Nanobody variants against S-adenosylmethionine tRNA ribosyltransferase

The target is S-adenosylmethionine tRNA ribosyltransferase from Micrococcales, possibly a single domain of it.

Target sequence: MSDDTQQTPAAPHSKVDDASIAATIIDLLSQRADTSSICPSDAARAVGGDHWRDLMDDTRRVARRLVAEGRVQITQGGEVVDPTEARGPIRIRWARED

Starting nanobody, numbered sequentially along the chain: QVQLVESGGGLVQPGGSLRLSCVASGFTSEDYSKIDFGWFRQAPGKEREGLSLIFVGPDGTTSYSDSVKGRFTISRDNAKNTVYLQMNSLKPEDTAVYYCVAFFLRRGRWLLYWGQGTQVTVSS

The predicted pose of the binder on its target:
């Protein structure tokens, strides 16, 4: 199958939306209790609407960058995890000094 | 008491420029050195859109949304507790209320403050 009708560029948001995704993660977290978390799809849907699935890899990559900046943490089952080693569903929350 | 006050909005023709300022008050100088800033906007009937962030740090890392990259520049002047958004090549779709935001970690809790916004209208 040649995918010919879909010589699609990367989705418009994928290569240049890092600031939009980052700002959206921050905005969503700010709307919740400081102990709450969001999932990546919450941010992806806020940025990409119906095309949110195309933004999921970018959203996880941006979340990892925010972890590196010390602004957020990624958790699984309530435990902070190394974002480069996490497998399966993750949550994003404000970084804490625990 | 923390306050963020935006100014510099107004009516401008397409292709024109504006410089928004956001004066932050009520922070200690120690807190100010830890504050990240950002600019968001909201057009009537639309969701709030993040435009640009500037992180505190040696290099002052900045980022821009695709919709404004190359046209808008975020900067900060720590001596004046002010963050700026230089907006060039303005388009009618840039019409919105523009909000400054500040966020920082204090005593184990992230705090986020919004300004009241300044209207930018791009029209002939």
């Amino acid at each position: 199958m040649s995918d010919d009708t879909q010589q699609t560029p990367a989705a418009p948001h994928s290569k240049v939306d890092d600031a939009s995704i980052a700002a959206t993660i921050i905005d969503l977290l700010s709307q919740r209790a400081d102990t709450s978390s969001i999932c990546p799809s919450d941010a992806a849907r806020a940025v990409g609407g119906d095309h949110w699935r195309d933004l999921m890899d970018d959203t996880r990559r941006v979340a990892r960058r925010l972890v590196a900046e010390g602004r957020v943490q990624i958790t699984q089952g309530g435990e902070v995890v190394d974002p480069t080693e996490a497998r399966g569903p993750i949550r994003i929350r404000w970084a804490r000094e625990d | 008491q923390v306050q963020l006050v935006e100014s510099g909005g107004g009516l401008v023709q397409p292709g024109g420029s504006l410089r928004l300022s956001c004066v932050a008050s009520g922070f200690t100088s120690e807190d100010y050195s830890k504050i990240d800033f950002g600019w968001f906007r909201q057009a009537p009937g639309k969701e709030r859109e993040g435009l640009s962030l500037i992180f505190v740090g040696p290099d002052g890392t900045t980022s821009y949304s695709d919709s404004v990259k190359g046209r808008f520049t975020i900067s900060r002047d720590n001596a004046k507790n002010t963050v700026y958004l230089q907006m060039n090549s303005l388009k009618p779709e840039d019409t919105a209320v523009y909000y400054c935001v500040a966020f920082f970690l204090r005593r184990g809790r992230w705090l986020l403050y919004w300004g009241q916004g300044t209207q930018v209208t791009v029209s002939s």

All structures and effects on binding described here come from computation, and none has been measured.

Round 1 tests Arg109→Tyr in the nanobody's CDR3, and the variant performs about the same as the starting design in silico. Arginine forms a salt bridge with Asp34 in a target loop, whereas tyrosine rests against the same residue, which suggests that the charge pairing is dispensable. The starting design remains the current lead.

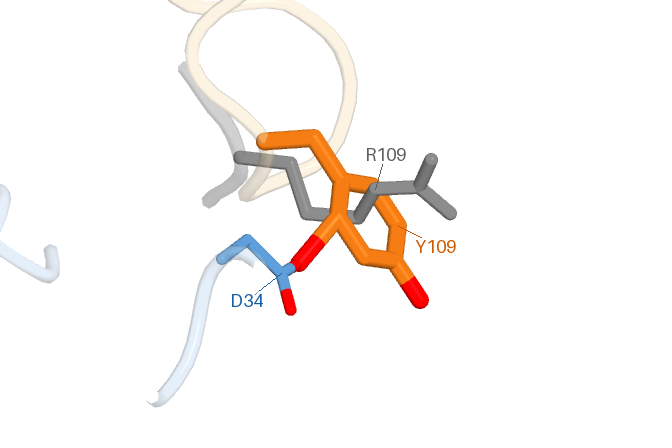
Arg109→Tyr beside target Asp34, with the old side chain in gray, the new one in orange and the target in blue. In every panel, a dashed line is a polar contact in that particular model; the text goes by what most predictions agree on, which may be fewer bonds.

In round 2, the CDR2 mutation Gly60→Ile is expected to enhance affinity, and it joins the current lead. Neither residue makes a lasting contact with the target, and nanobody Trp110 loses its hydrogen bond to the backbone of target Ala95. The contacts do not explain the gain.

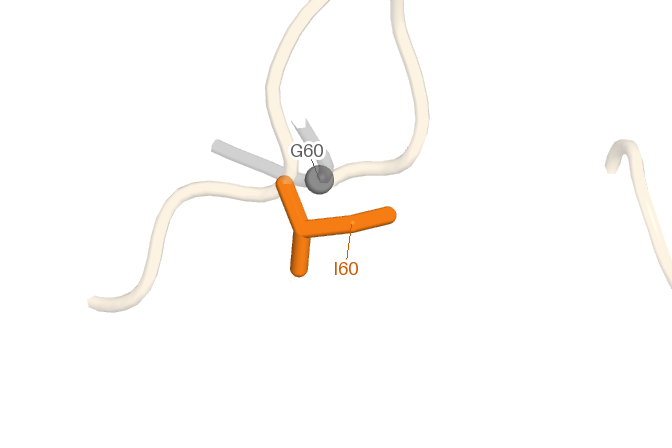
Gly60→Ile, with no target residue near enough to draw.

Round 3 introduces Asp36→Tyr in CDR1, making the nanobody far less likely to bind, by the model. The aspartate forms a salt bridge with target Arg71, while the tyrosine variant cannot be placed reliably on the target. The lost charge, the added bulk or both may be responsible.

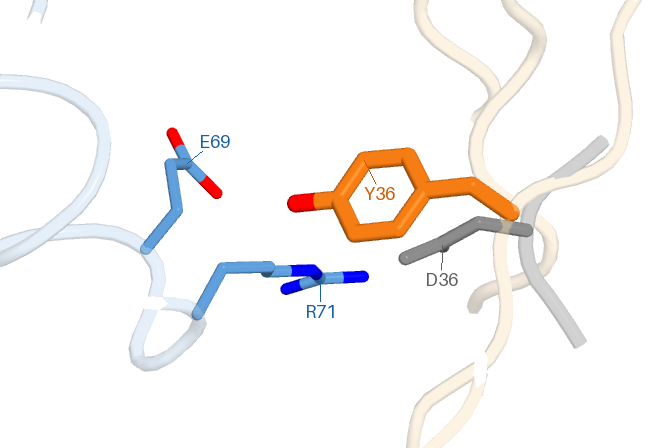
Asp36→Tyr overlaid on the earlier design's pose, near target Glu69 and Arg71.

Phe103→Asp, in CDR3, underperforms heavily in silico in round 4. Phenylalanine lies against Ile26 on a target helix, and with aspartate no convincing complex emerges. A carboxylate is costly to strip of water and probably gets little in return beside a hydrocarbon side chain.

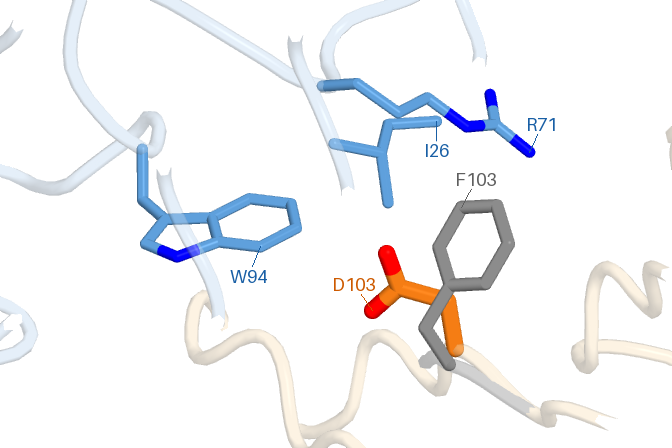
Phe103→Asp superimposed on the earlier design's pose, with target Ile26, Arg71 and Trp94.

Round 5 makes the CDR2 mutation Phe55→Lys, which is expected to reduce affinity sharply. In the current lead the ring sits against target Ile26 and Leu66, both in helices, but the lysine variant has no well-defined binding mode. A flexible, charged side chain seems a poor cover for this hydrophobic patch.

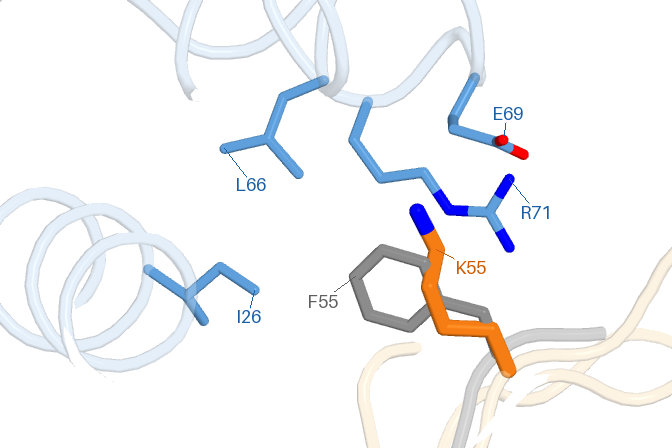
Phe55→Lys overlaid on the earlier design's pose, among target Ile26, Leu66, Glu69 and Arg71.

With Phe103→Tyr in round 6, the model rates the nanobody much less likely to bind. The phenylalanine's contact with target Ile26 gives way to an uncertain placement of the whole nanobody. Tyrosine adds only a hydroxyl, so the site may be short of room or, as the aspartate result also suggests, intolerant of polar groups.

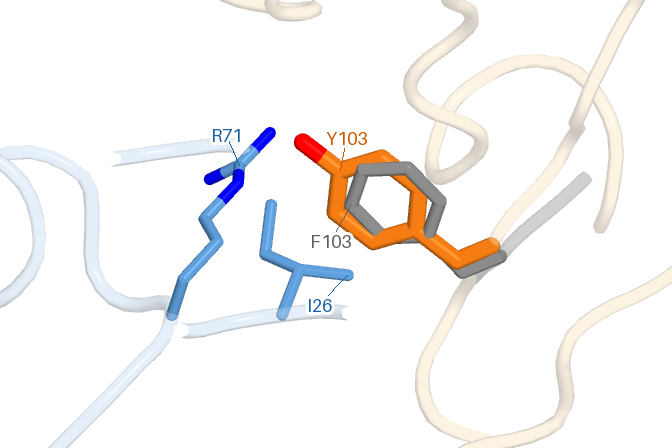
Phe103→Tyr next to target Ile26 and Arg71.

Round 7 tries Trp110→Ile in CDR3, and it underperforms the current lead in silico. Tryptophan touches both Arg71 in a target loop and Trp94 on a target strand, while isoleucine keeps only the Trp94 contact. The smaller side chain is still hydrophobic, but apparently lacks the breadth to span the two.

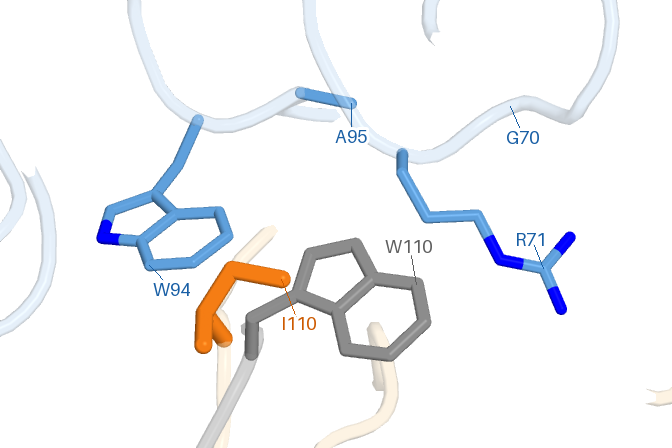
Trp110→Ile with target Gly70, Arg71, Trp94 and Ala95.

For Leu53→His, a CDR2 mutation in round 8, a large drop in affinity is expected. Leucine fits against Ala22 and Ala23 on a target helix, and the histidine variant finds no dependable position on the target. Alanines offer a low, nonpolar surface that probably suits an aliphatic side chain better than a polar ring.

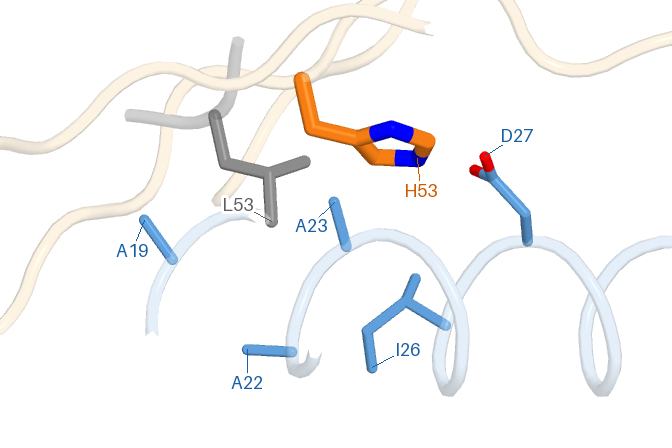
Leu53→His facing target Ala19, Ala22, Ala23, Ile26 and Asp27.

In round 9, Phe55→Asp falls far behind the current lead in silico. The ring that covers target Ile26 and Leu66 is gone, and the model cannot settle on a bound arrangement. Nearby target Glu69 might repel the aspartate, but lysine fares badly too, so lost hydrophobic packing is the simpler explanation.

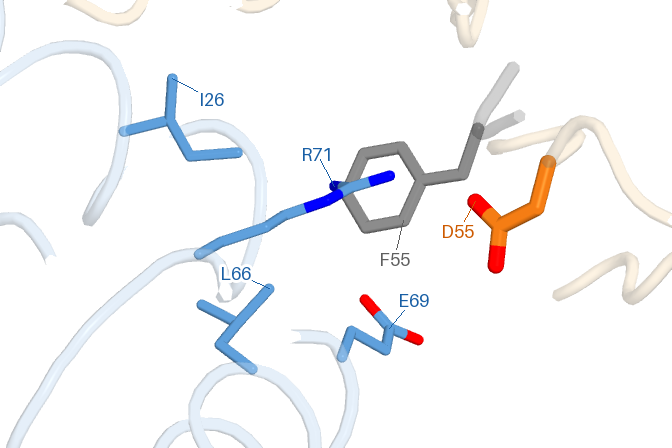
Phe55→Asp near target Ile26, Leu66, Glu69 and Arg71.

Round 10 tests Phe55→Tyr, which leaves the nanobody less likely to bind, by the model, though the setback is smaller than with lysine or aspartate. The predicted complex is too uncertain to show whether the contacts with target Ile26 and Leu66 survive. Keeping the ring may limit the damage, while the hydroxyl appears ill suited to this patch.

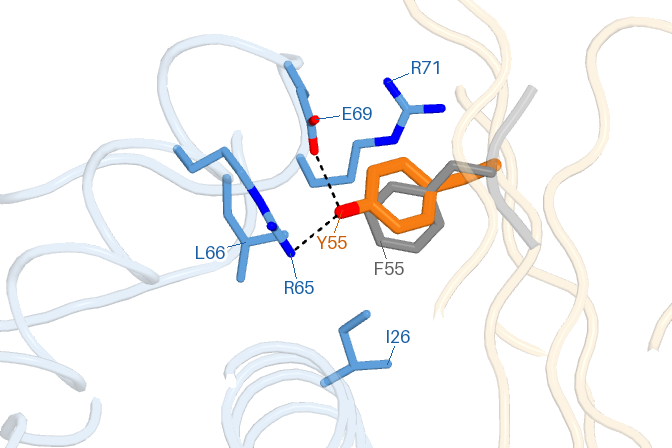
Phe55→Tyr with target Ile26, Arg65, Leu66, Glu69 and Arg71.

Trp110→Ser, in round 11, is expected to reduce affinity greatly. Where tryptophan lies across target Arg71 and Trp94, serine yields no reliable complex. The loss exceeds that with isoleucine, consistent with a need for ample nonpolar surface at this position.

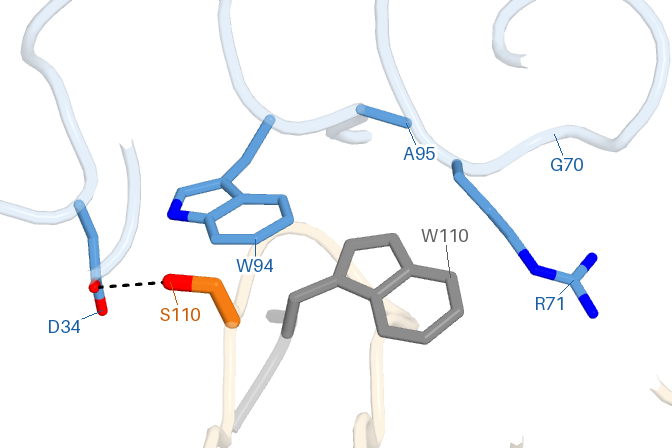
Trp110→Ser with target Asp34, Gly70, Arg71, Trp94 and Ala95.

Round 12 introduces Phe103→Leu, and the variant outperforms the current lead in silico. The side chain changes partners, from target Ile26 to target Trp94. Leucine is nonpolar, unlike aspartate, and smaller than either aromatic residue, so it may fit more easily into a tight hydrophobic site. The current lead now carries Ile60 and Leu103.

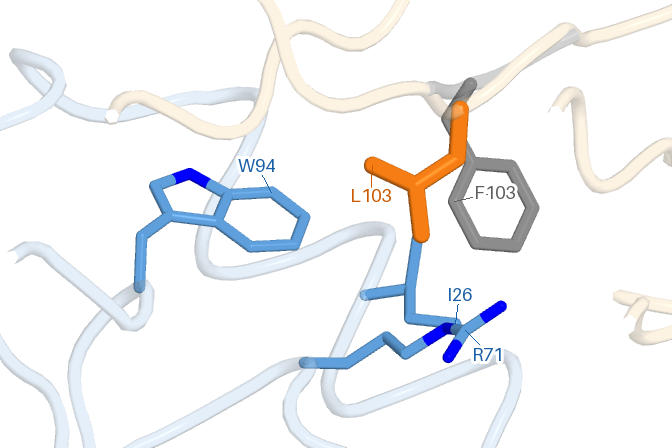
Phe103→Leu beside target Ile26, Arg71 and Trp94.

Round 13 applies Phe55→Lys to this updated design, and the model again finds it far less likely to bind. Here phenylalanine contacts target Glu69 as well as Ile26 and Leu66, and the lysine variant cannot be positioned with confidence. Any attraction between lysine and the glutamate seems too weak to make up for the ring.

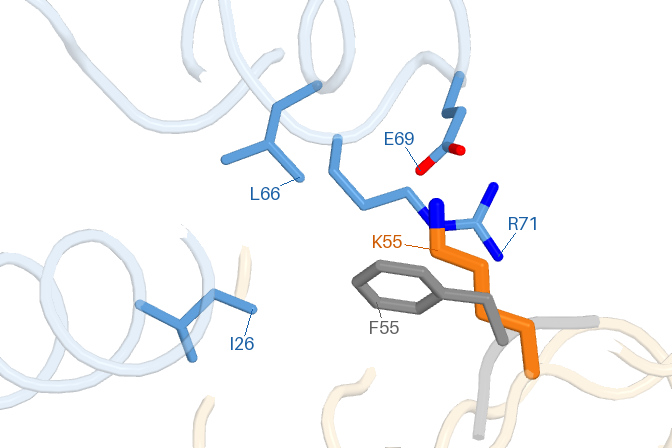
Phe55→Lys superimposed on the earlier design's pose, near target Ile26, Leu66, Glu69 and Arg71.

In round 14, the CDR1 mutation Phe37→His is expected to enhance affinity substantially. Neither side chain holds a consistent contact with the target, but nanobody framework residue Trp114 gains a hydrogen bond to target Ser30. The effect may be indirect, perhaps through a shift in how the nanobody sits, and that bond need not account for all of it. His37 joins Ile60 and Leu103 in the current lead.

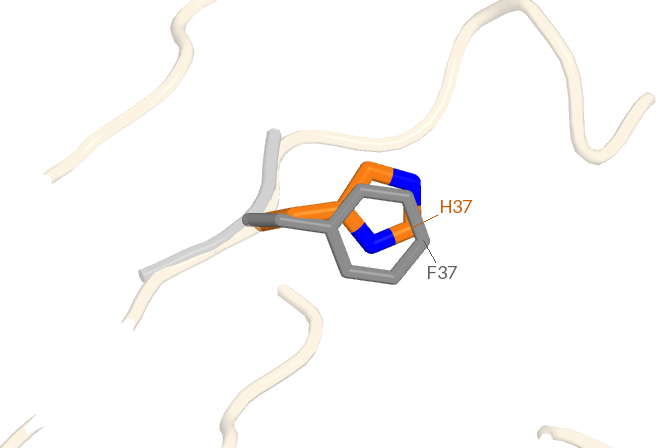
Phe37→His, with no target residue close enough to be shown.

Round 15 tries Phe55→Ser, which underperforms by a wide margin in silico. Phenylalanine now engages target Ile26, Leu66, Glu69 and Arg71, whereas serine only grazes Glu69. Elsewhere, nanobody Arg48 and Ser63 gain packing against target Asp27 and Ala19 respectively, nanobody Lys69 forms a salt bridge with target Asp17, and nanobody Trp114 loses its hydrogen bond to target Ser30. The new contacts apparently cannot compensate for uncovering the hydrophobic patch.

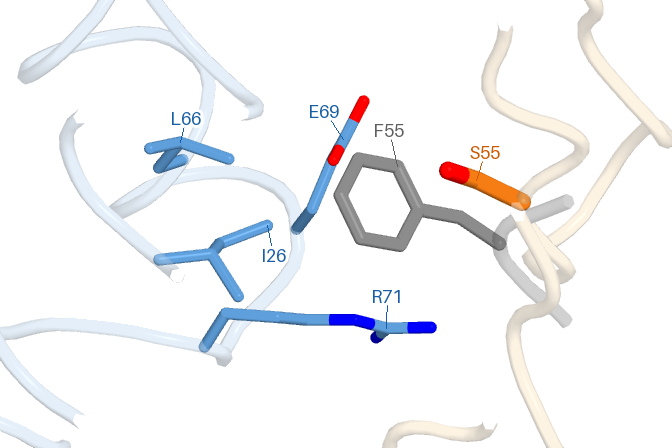
Phe55→Ser among target Ile26, Leu66, Glu69 and Arg71.

With Trp110→Glu in round 16, affinity is expected to fall steeply. In the current lead, tryptophan rests on target Arg71, Trp94 and Ala95 and hydrogen-bonds to the backbone of target Gly70. The glutamate variant has no trustworthy bound structure. An acid could in principle pair with the arginine, but the site seems to depend on the broad indole ring.

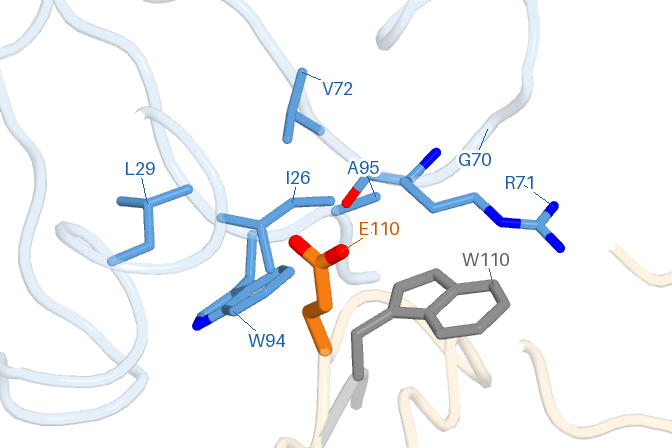
Trp110→Glu overlaid on the earlier design's pose, with target residues including Gly70, Arg71, Trp94 and Ala95.

Round 17 tests Asp36→Lys, and by the model the variant is much less likely to bind. The mutation removes the salt-bridge partner of target Arg71 and puts a like charge in its place, and no clear binding mode results. Together with the tyrosine result, this suggests that the position needs a negative charge, a short side chain or both.

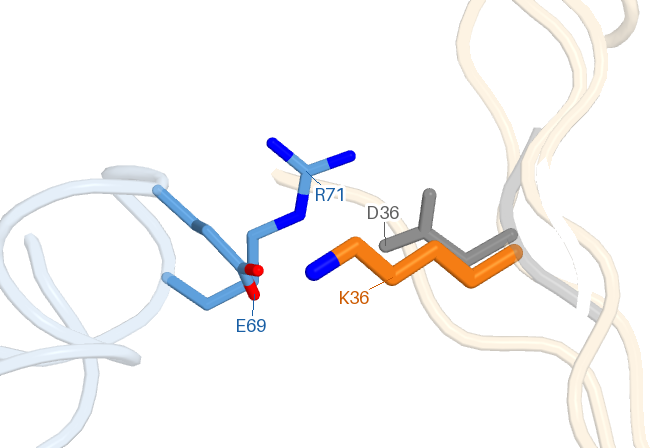
Asp36→Lys superimposed on the earlier design's pose, beside target Glu69 and Arg71.

The best design of the series combines Phe37→His, Gly60→Ile and Phe103→Leu. It far outperforms the starting nanobody in silico, and its interface is predicted with confidence.

Its sequence: QVQLVESGGGLVQPGGSLRLSCVASGFTSEDYSKIDHGWFRQAPGKEREGLSLIFVGPDITTSYSDSVKGRFTISRDNAKNTVYLQMNSLKPEDTAVYYCVALFLRRGRWLLYWGQGTQVTVSS

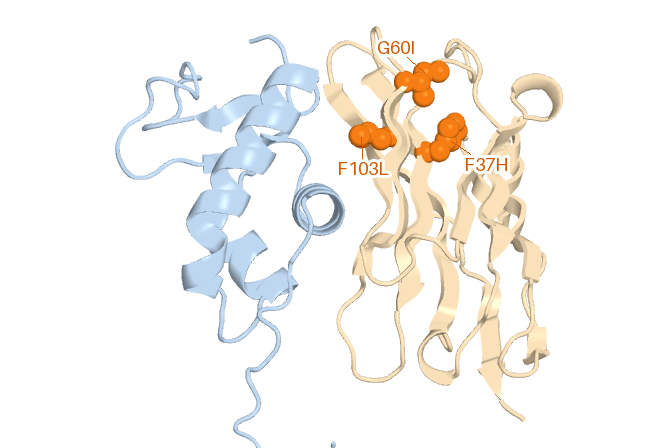
The whole final complex, with the target in pale blue, the nanobody in pale orange and the side chains that differ from the start as orange spheres.

The predictions favor a binder that covers the target's hydrophobic Ile26, Leu66 and Trp94 and offers an acidic partner to its Arg71. On this nanobody, that means a ring without a hydroxyl at Phe55, a broad indole at Trp110, a compact nonpolar side chain at Leu103 and a carboxylate at Asp36, along with aliphatic Leu53 against target Ala22 and Ala23. Nanobody His37 and Ile60 are also favored, although neither has a steady contact, and position 109 accepts either arginine or tyrosine. Nanobody Phe40, Arg48, Val56, Asp66, Leu112 and Trp114 contact the target in the final model, but their preferences are untested.

The predictions argue against charged or small polar residues at nanobody positions 55 and 110, aspartate or tyrosine at 103, histidine at 53, and tyrosine or lysine at 36. Tyrosine at 55 and isoleucine at 110 cost less, but are also best avoided.